# A helical minibinder against a PurC-like domain

The starting design was a helical minibinder of 63 residues, set against a largely nonpolar surface of its target, the purine catabolism PurC-like domain-containing protein.

Target sequence: MKKHTPKSVFEIISSGVKIPSLIEVELGVKLGRWLVEYLDETPESIDIYRTPLTQRVPDFALAAGVLQFEADHPNIHEAFQLAYQAGIEVAFINAVSTNDDGLNQNWAKLRVTSAAQIYRISYQLLEDYLVIVSINDQLLNLTVK

Starting design: SNYYYKKLKQKLKLLQYLSPEERQKAIEIVKENVDIFTEEEKEALEEESGELGEEFKKIFEAQ

Folding the sequences together gives this model.
């Protein structure tokens, strides 16, 4: 029997669910892994500032990176649960995109709390890499590999 | 053809990134559309979708 459907199996499924791209998952994991390396400790909480213009990284991917997962980890979709069980509180803050902070609209923001201090991190997502723009208002412009 | 299934297999690996809530939606979509999938498409769903593939296998075996 010839199949004459105009849509592939993947198109049928993807029309009803939200599937992040692999590149976006990899960027999220890189950010989360970089963060732990930078802090030299596991964060206690992470606040993710979301806007329609800056949200490209799947939130679970950042949590997975903090847990030291690779982007192809089979349980990556459970990263929020696993972070919570490890004592890491990940929260999402819906931010209105404005220019009153004097920041570039393309910059995303995190607020990270560790035992030592609070870090306010601004980063920029490019097609396939990210740049840490600033931490606590100190410009770094650090490309994360 | 072989090219279609090769590309399909690559795309299906993205299903492993679904949240638990979205995984359940994917399961329901597959249940609703079993009749239009080819045997090769069913095999790809089982083999390439990570842990979600076990749920798809259960659906196909229940037919």
């Amino acid at each position: 029997m010839k199949k004459h459907t105009p849509k592939s199996v993947f198109e049928i499924i993807s029309s009803g669910v939200k599937i992040p791209s692999l590149i976006e998952v990899e960027l999220g994991v890189k950010l989360g892994r970089w963060l732990v390396e930078y802090l030299d400790e596991t964060p206690e909480s992470i606040d993710i500032y979301r806007t329609p213009l800056t949200q490209r990284v799947p939130d679970f991917a950042l949590a997975a990176g903090v847990l030291q997962f690779e982007a192809d980890h089979p349980n990556i979709h459970e990263a929020f649960q696993l972070a919570y069980q490890a004592g890491i509180e990940v929260a999402f803050i819906n931010a209105v995109s404005t220019n009153d902070d004097g920041l570039n609209q393309n910059w995303a923001k995190l607020r990270v709390t560790s035992a030592a201090q609070i870090y306010r991190i601004s980063y920029q997502l490019l097609e396939d890499y990210l740049v840490i723009v600033s931490i606590n208002d100190q410009l770094l412009n650090l490309t994360v590999k | 053809s072989n090219y279609y299934y090769k590309k399909l297999k690559q795309k299906l690996k993205l299903l492993q990134y679904l949240s638990p809530e979205e995984r359940q939606k994917a399961i329901e979509i597959v249940k609703e559309n079993v009749d239009i999938f080819t045997e090769e498409e069913k095999e790809a769903l089982e083999e390439e979708s990570g842990e979600l593939g076990e749920e798809f296998k259960k659906i196909f075996e229940a037919q």

The binder's first helix laid Leu8 and Lys11 against target Phe10, and Leu15 against target Ile13. Binder Tyr17 sat among target Pro20, Leu22, Val25, Phe60 and Ile76, hydrogen bonding to the backbone of target Ala71. The following loop and second helix covered target Ile12, Ile13, Gly16, Val17 and Ile19, while the third helix met target Val9.

All structures and outcomes here were computed rather than measured, and may not reflect real binding. Mutations were made in the working design, meaning the best so far, and residues belong to the binder unless marked as the target's.

## Leu18 to Met, Ile29 to Val

With methionine in place of Leu18 and valine in place of Ile29, the binder was predicted to bind less tightly. Leu18 had rested on target Val17 and Ile19, and Ile29 on target Ile12, Ile13 and Gly16. The new design could not be placed reliably. Both mutations kept nonpolar character, suggesting that shape mattered at one site or both.

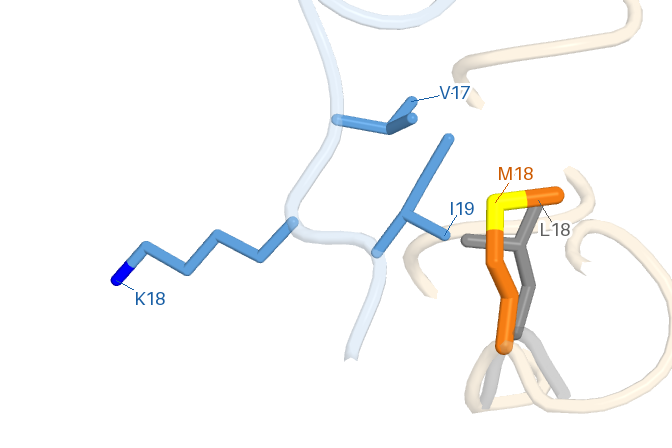
Methionine in place of Leu18, overlaid on the earlier pose, with the old side chain gray, the new one orange and target Val17, Lys18 and Ile19 blue. Here and below, any dashes link polar atoms that lie close in one sampled model; the text counts only contacts that most of the models share.

## Leu15 to Ile, Lys25 to Tyr

Isoleucine in place of Leu15 and tyrosine in place of Lys25 made a looser binder in the prediction. Leu15 had met target Ile13, while Lys25 grazed target Gly16 and Val17. No dependable arrangement emerged, perhaps because of branching near the helix backbone or the added ring.

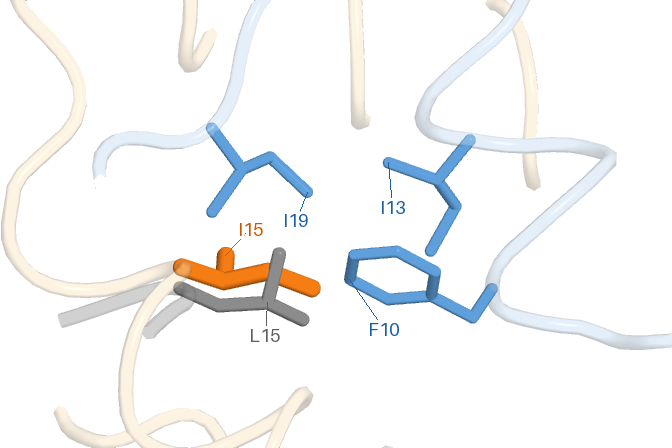
Isoleucine in place of Leu15, beside target Phe10, Ile13 and Ile19.

## Lys11 to Glu, Ile36 to Val

When glutamate was put in place of Lys11 and valine in place of Ile36, binding was expected to persist about unchanged. Glu11 still lay against target Phe10, and Val36 only brushed target Ile12, as isoleucine had. Elsewhere, gains such as a hydrogen bond from Glu51 to target His77 came with the loss of Tyr17's packing against target Ala71. Neither mutation was kept.

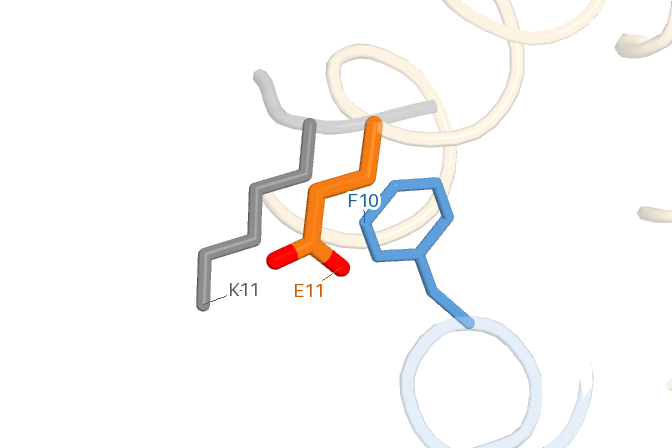
Glutamate in place of Lys11, beside target Phe10.

## Lys11 to Met

With methionine in place of Lys11, the modelled binder plausibly bound worse. Lysine had leaned on target Phe10, but the mutant found no convincing position. Methionine usually suits an aromatic neighbour, so that contact does not explain the loss. Since glutamate was tolerated, this site may prefer a chain with a charged tip.

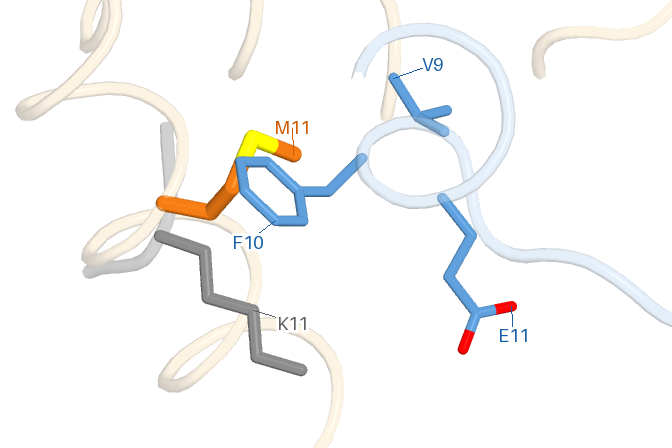
Methionine in place of Lys11, overlaid on the earlier pose near target Val9, Phe10 and Glu11.

## Glu41 to Arg, Glu51 to Asp

For arginine in place of Glu41 and aspartate in place of Glu51, the prediction was weakened binding. Glu41 had touched target Val9, and Glu51 lay near the like charge of target Glu78. The mutations reversed the first charge and preserved the second, but the resulting complex was too uncertain to implicate either.

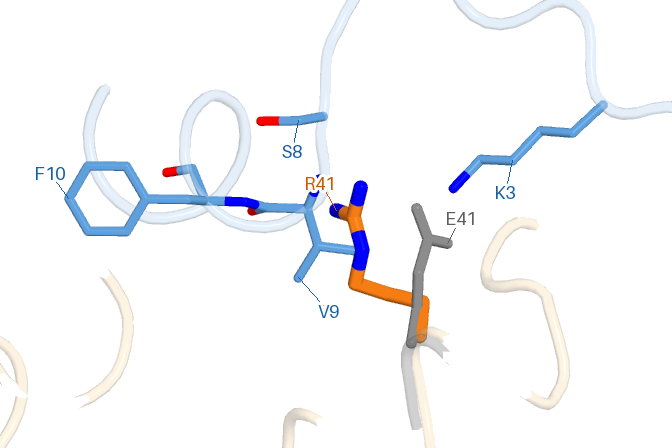
Arginine in place of Glu41, overlaid on the earlier pose near target Lys3, Ser8, Val9 and Phe10.

## Ile36 to Leu, Phe37 to Ile

With leucine in place of Ile36 and isoleucine in place of Phe37, the binder appeared in the prediction to bind more tightly. Leu36 packed against target Ile12, which Ile36 had scarcely reached, and Ile37 kept the contact with target Val9. That valine also gained packing from Leu12 and a hydrogen bond from Glu41 to its backbone, although the first helix lost contacts with target Ser8, Phe10 and Leu22.

The aliphatic pair may have fitted this nonpolar patch better, though neither mutation was tested alone. Both entered the working design.

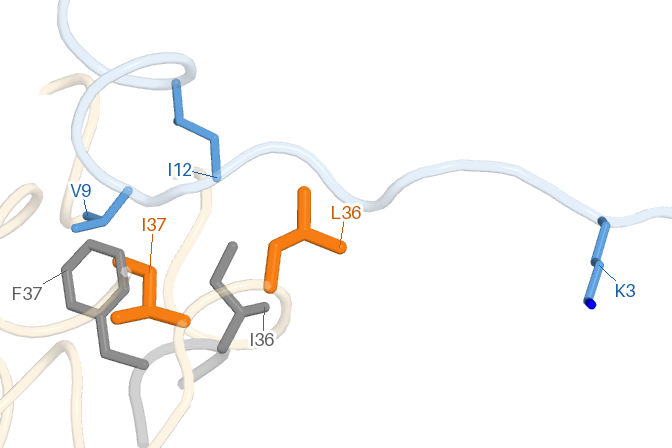
Leucine in place of Ile36 and isoleucine in place of Phe37, beside target Lys3, Val9 and Ile12.

## Leu15 to Glu, Ile37 to Phe

Glutamate in place of Leu15 and phenylalanine in place of Ile37 gave a predicted binder far looser than the working design. Leu15 had covered target Ile13 and Ile19, and Ile37 target Val9. No reliable placement remained. Burying a charge against isoleucines was probably costly, although the restored ring may have contributed.

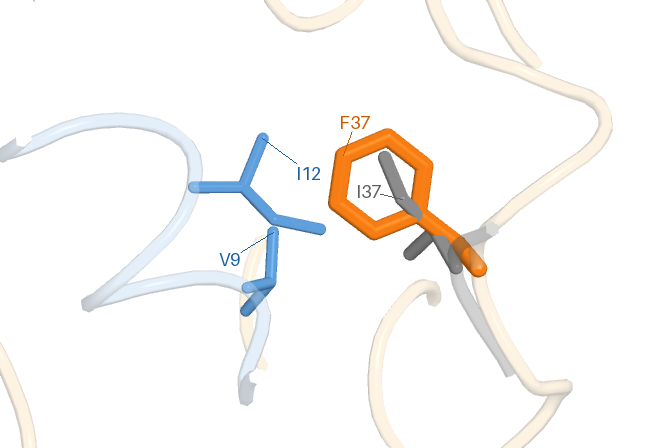
Phenylalanine in place of Ile37, overlaid on the earlier pose near target Val9 and Ile12.

## Gln16 to Asn

When asparagine was put in place of Gln16, binding was expected to stay about the same. Either amide only skimmed target His77. A new contact between Leu14 and target Ile19 brought no evident benefit, and the mutation was set aside.

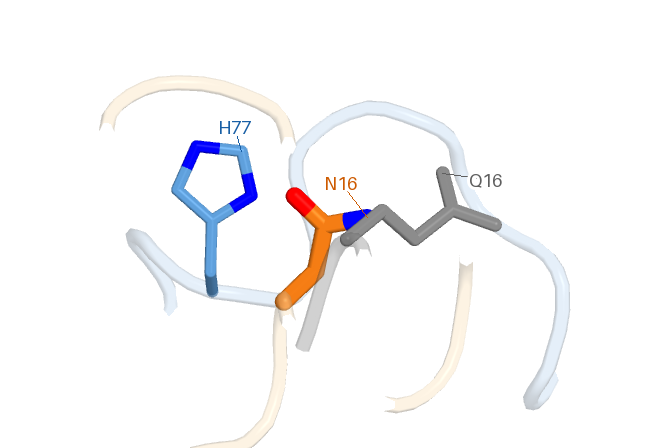
Asparagine in place of Gln16, beside target His77.

## Tyr17 to Asn, Arg23 to Tyr

With asparagine in place of Tyr17 and tyrosine in place of Arg23, the modelled binder plausibly bound about as well. Of tyrosine's broad packing, Asn17 retained only target Phe60, and the bond to target Ala71 disappeared. Tyr23 lost arginine's hydrogen bond to target His77, while Lys25 settled against target Val17. The contacts do not explain why such losses were tolerated, and the working design stood.

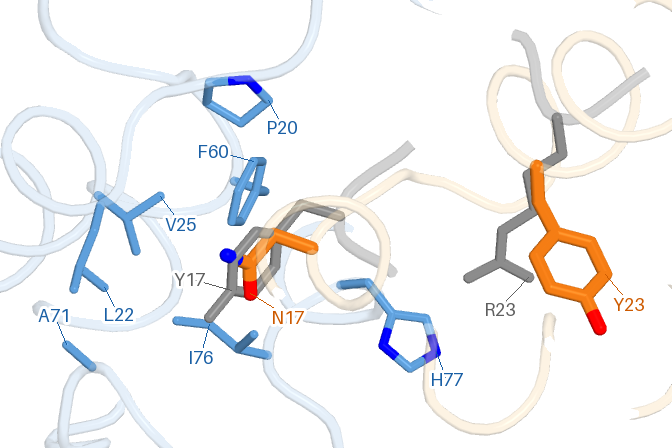
Asparagine in place of Tyr17 and tyrosine in place of Arg23, with target Pro20, Val25, Phe60, Ala71, Ile76 and His77.

## Glu41 to Phe, Leu45 to Ile

For phenylalanine in place of Glu41 and isoleucine in place of Leu45, the computed verdict was weaker binding. Both original residues had touched target Val9, and the mutant's position was uncertain. Phenylalanine cannot reproduce glutamate's hydrogen bond to the target backbone, which may account for part of the loss.

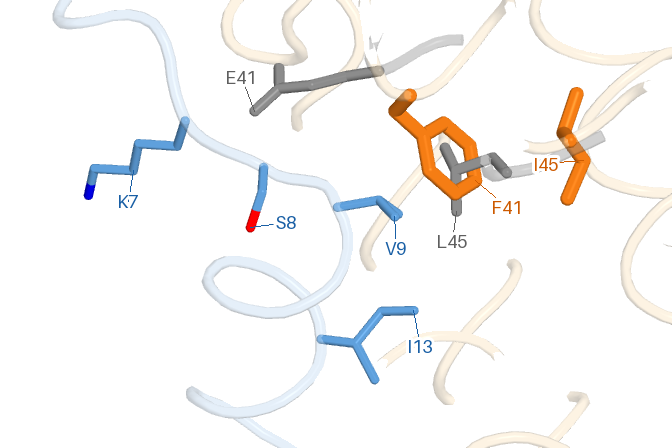
Phenylalanine in place of Glu41 and isoleucine in place of Leu45, beside target Lys7, Ser8, Val9 and Ile13.

## Lys11 to Phe, Leu12 to Trp

With phenylalanine in place of Lys11 and tryptophan in place of Leu12, the binder was predicted to hold less tightly. Both original residues had met target Phe10, with Leu12 also reaching target Val9. No well-defined complex resulted, possibly because the rings crowded an occupied surface.

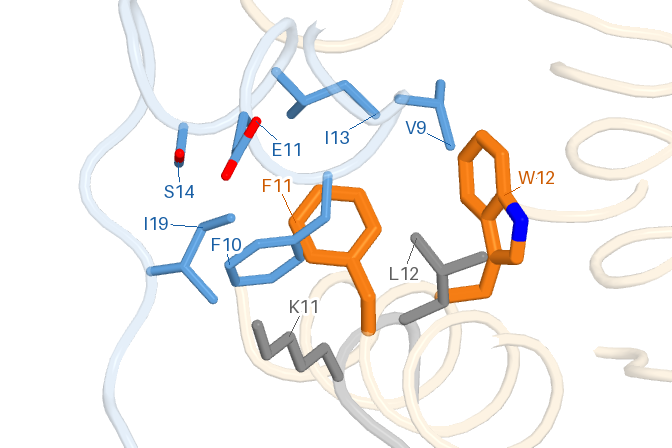
Phenylalanine in place of Lys11 and tryptophan in place of Leu12, overlaid on the earlier pose near target Val9, Phe10 and Ile13.

## Gln16 to Ser, Glu41 to Ile

Serine in place of Gln16 and isoleucine in place of Glu41 likely loosened binding, as modelled. The design had no trustworthy placement. Gln16 had hardly engaged target His77, so removing Glu41's bond to the backbone of target Val9 seemed the likelier cause, though it was not isolated.

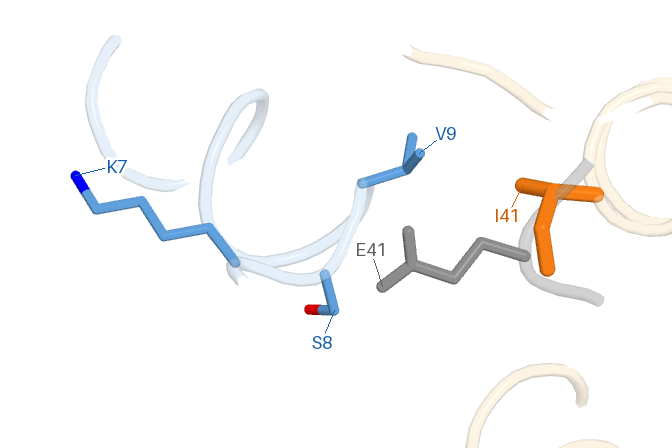
Isoleucine in place of Glu41, beside target Lys7, Ser8 and Val9.

## Leu18 to Glu

When glutamate was put in place of Leu18, binding was expected to weaken greatly. This loop leucine had lain against target Val17 and Ile19, and without it the binder could not be positioned with confidence. A carboxylate there would presumably shed water without finding a polar partner.

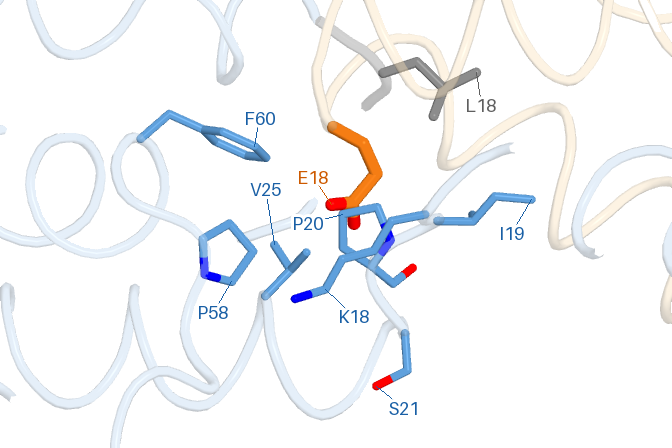
Glutamate in place of Leu18, overlaid on the earlier pose near target Lys18, Ile19, Pro20 and Phe60.

## Gln16 to Asn, Pro20 to Gly

With asparagine in place of Gln16 and glycine in place of Pro20, the modelled binder bound far better. Where glutamine had grazed target His77, Asn16 made a backbone hydrogen bond to it and also bonded to the backbone of target Pro74. Neither proline nor glycine at loop position 20 touched the target steadily.

Asparagine alone had changed little, so glycine may have freed the loop enough for the end of the first helix to form these bonds. Both mutations were carried forward.

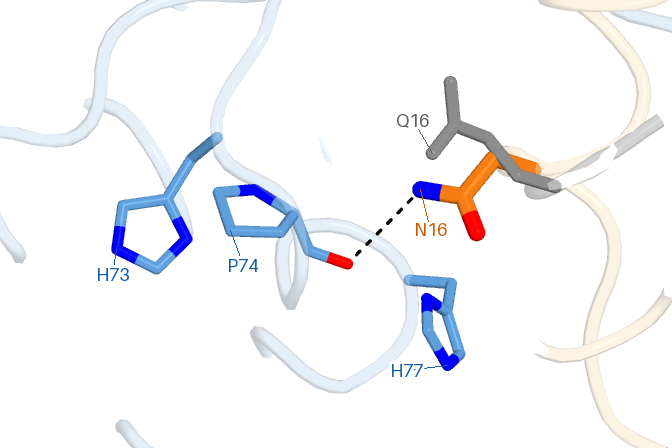
Asparagine in place of Gln16, beside target His73, Pro74 and His77.

## Lys25 to Arg, Glu51 to Ile

For arginine in place of Lys25 and isoleucine in place of Glu51, the prediction was much weaker binding. Lys25 had lain along target Gly16 and Val17, bonding to the glycine's backbone, and Glu51 remained near target Glu78. No credible pose survived. Arginine may have spoiled the lysine's fit, or isoleucine may have been ill suited to polar surroundings.

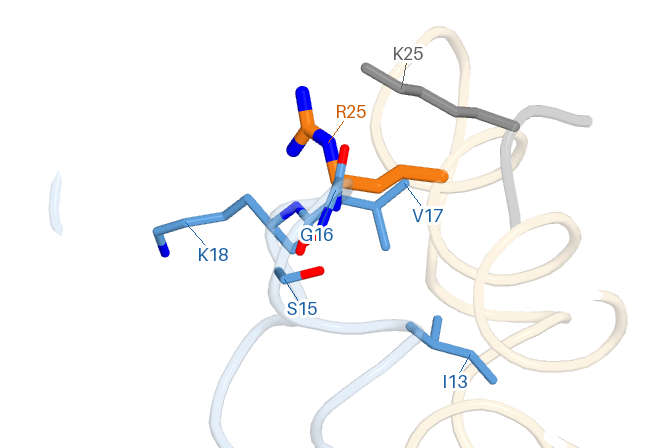
Arginine in place of Lys25, overlaid on the earlier pose near target Ser15, Gly16, Val17 and Lys18.

## Glu51 to Ser

With serine in place of Glu51, the binder was predicted to bind more tightly. This position in the fourth helix exchanged a negative charge near target Glu78 for a hydrogen bond to target His77. Relief of repulsion and the new bond probably both helped, and Ser51 joined the working design.

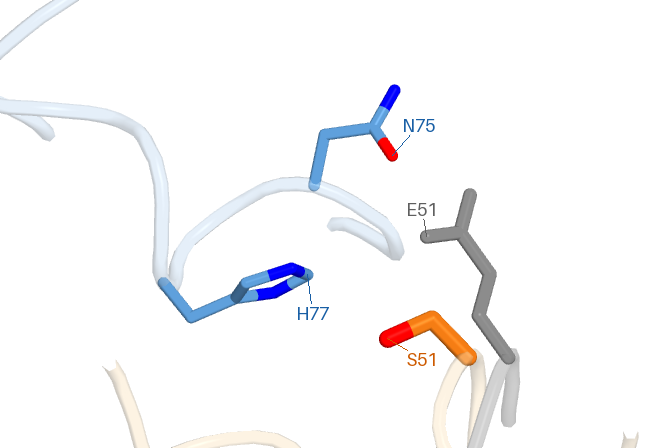
Serine in place of Glu51, beside target Asn75 and His77.

## Asn16 to Gln

Glutamine in place of Asn16 made the computed binding looser. The bonds to target Pro74 and His77 gave way to a glancing touch on the histidine. Ser51 also lost its hydrogen bond, though Glu22 gained contact with target Val17. With Gly20 present, the shorter amide apparently mattered, and Asn16 stayed.

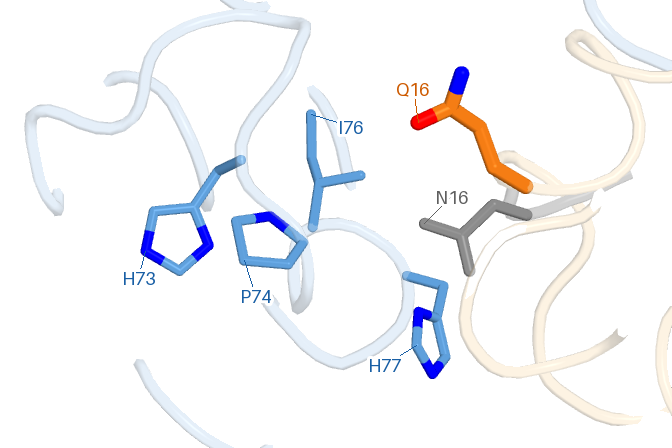
Glutamine in place of Asn16, beside target His73, Pro74, Ile76 and His77.

## Tyr17 to Phe, Ser19 to Ala

When phenylalanine was put in place of Tyr17 and alanine in place of Ser19, binding was expected to weaken sharply. Tyr17 had bonded to the backbone of target Ala71, and Ser19 had rested on target His77. Removing both hydroxyls left the placement in doubt. An earlier design had tolerated losing the tyrosine's bond, so that alone is an incomplete explanation.

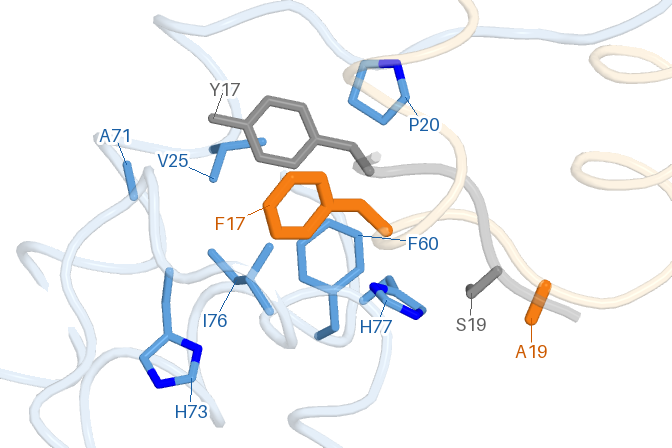
Phenylalanine in place of Tyr17 and alanine in place of Ser19, overlaid on the earlier pose near target Phe60, Ala71, Ile76 and His77.

## Lys11 to Phe, Arg23 to Val

With phenylalanine in place of Lys11 and valine in place of Arg23, the modelled binder plausibly bound far worse. Lys11 had lain against target Phe10, while Arg23 only just reached target His77. No secure arrangement appeared. The loss echoed other nonpolar replacements of Lys11, although valine may also have unsettled the second helix.

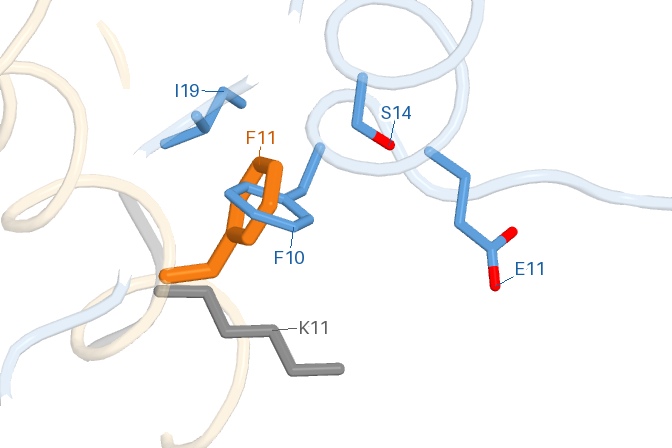
Phenylalanine in place of Lys11, overlaid on the earlier pose near target Phe10, Glu11, Ser14 and Ile19.

## The final design

The best design carried Asn16, Gly20, Leu36, Ile37 and Ser51. It was predicted to bind far better than the starting design, through a confidently modelled interface.

Final sequence: SNYYYKKLKQKLKLLNYLSGEERQKAIEIVKENVDLITEEEKEALEEESGSLGEEFKKIFEAQ

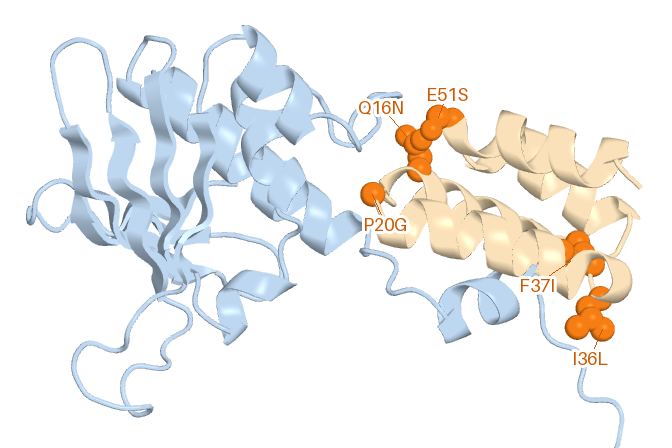
The final complex, with the target pale blue, the binder pale orange and side chains that differ from the start as orange spheres.

## What the target asked of a binder

The predictions favored aliphatic side chains over target Val9, Phe10, Ile12, Ile13, Val17 and Ile19, supplied by binder Leu12, Leu15, Leu18, Ile29, Ile37 and Leu45, with Leu36 introduced alongside Ile37. Around this core they favored well-placed polar groups: Glu41 at the backbone of target Val9, Asn16 (accompanied by Gly20) at target Pro74 and His77, and a small, neutral Ser51 at that same histidine. Tyr17 filled the site around target Phe60, although one design did about as well without it.

The clearest things to avoid were a negative charge at binder position 18 or near target Glu78, and a nonpolar replacement for Lys11. Paired mutations also cautioned against replacing Leu15, Lys25 or Glu41, or removing the hydroxyls of Tyr17 and Ser19 together. No design that added an aromatic ring improved predicted binding.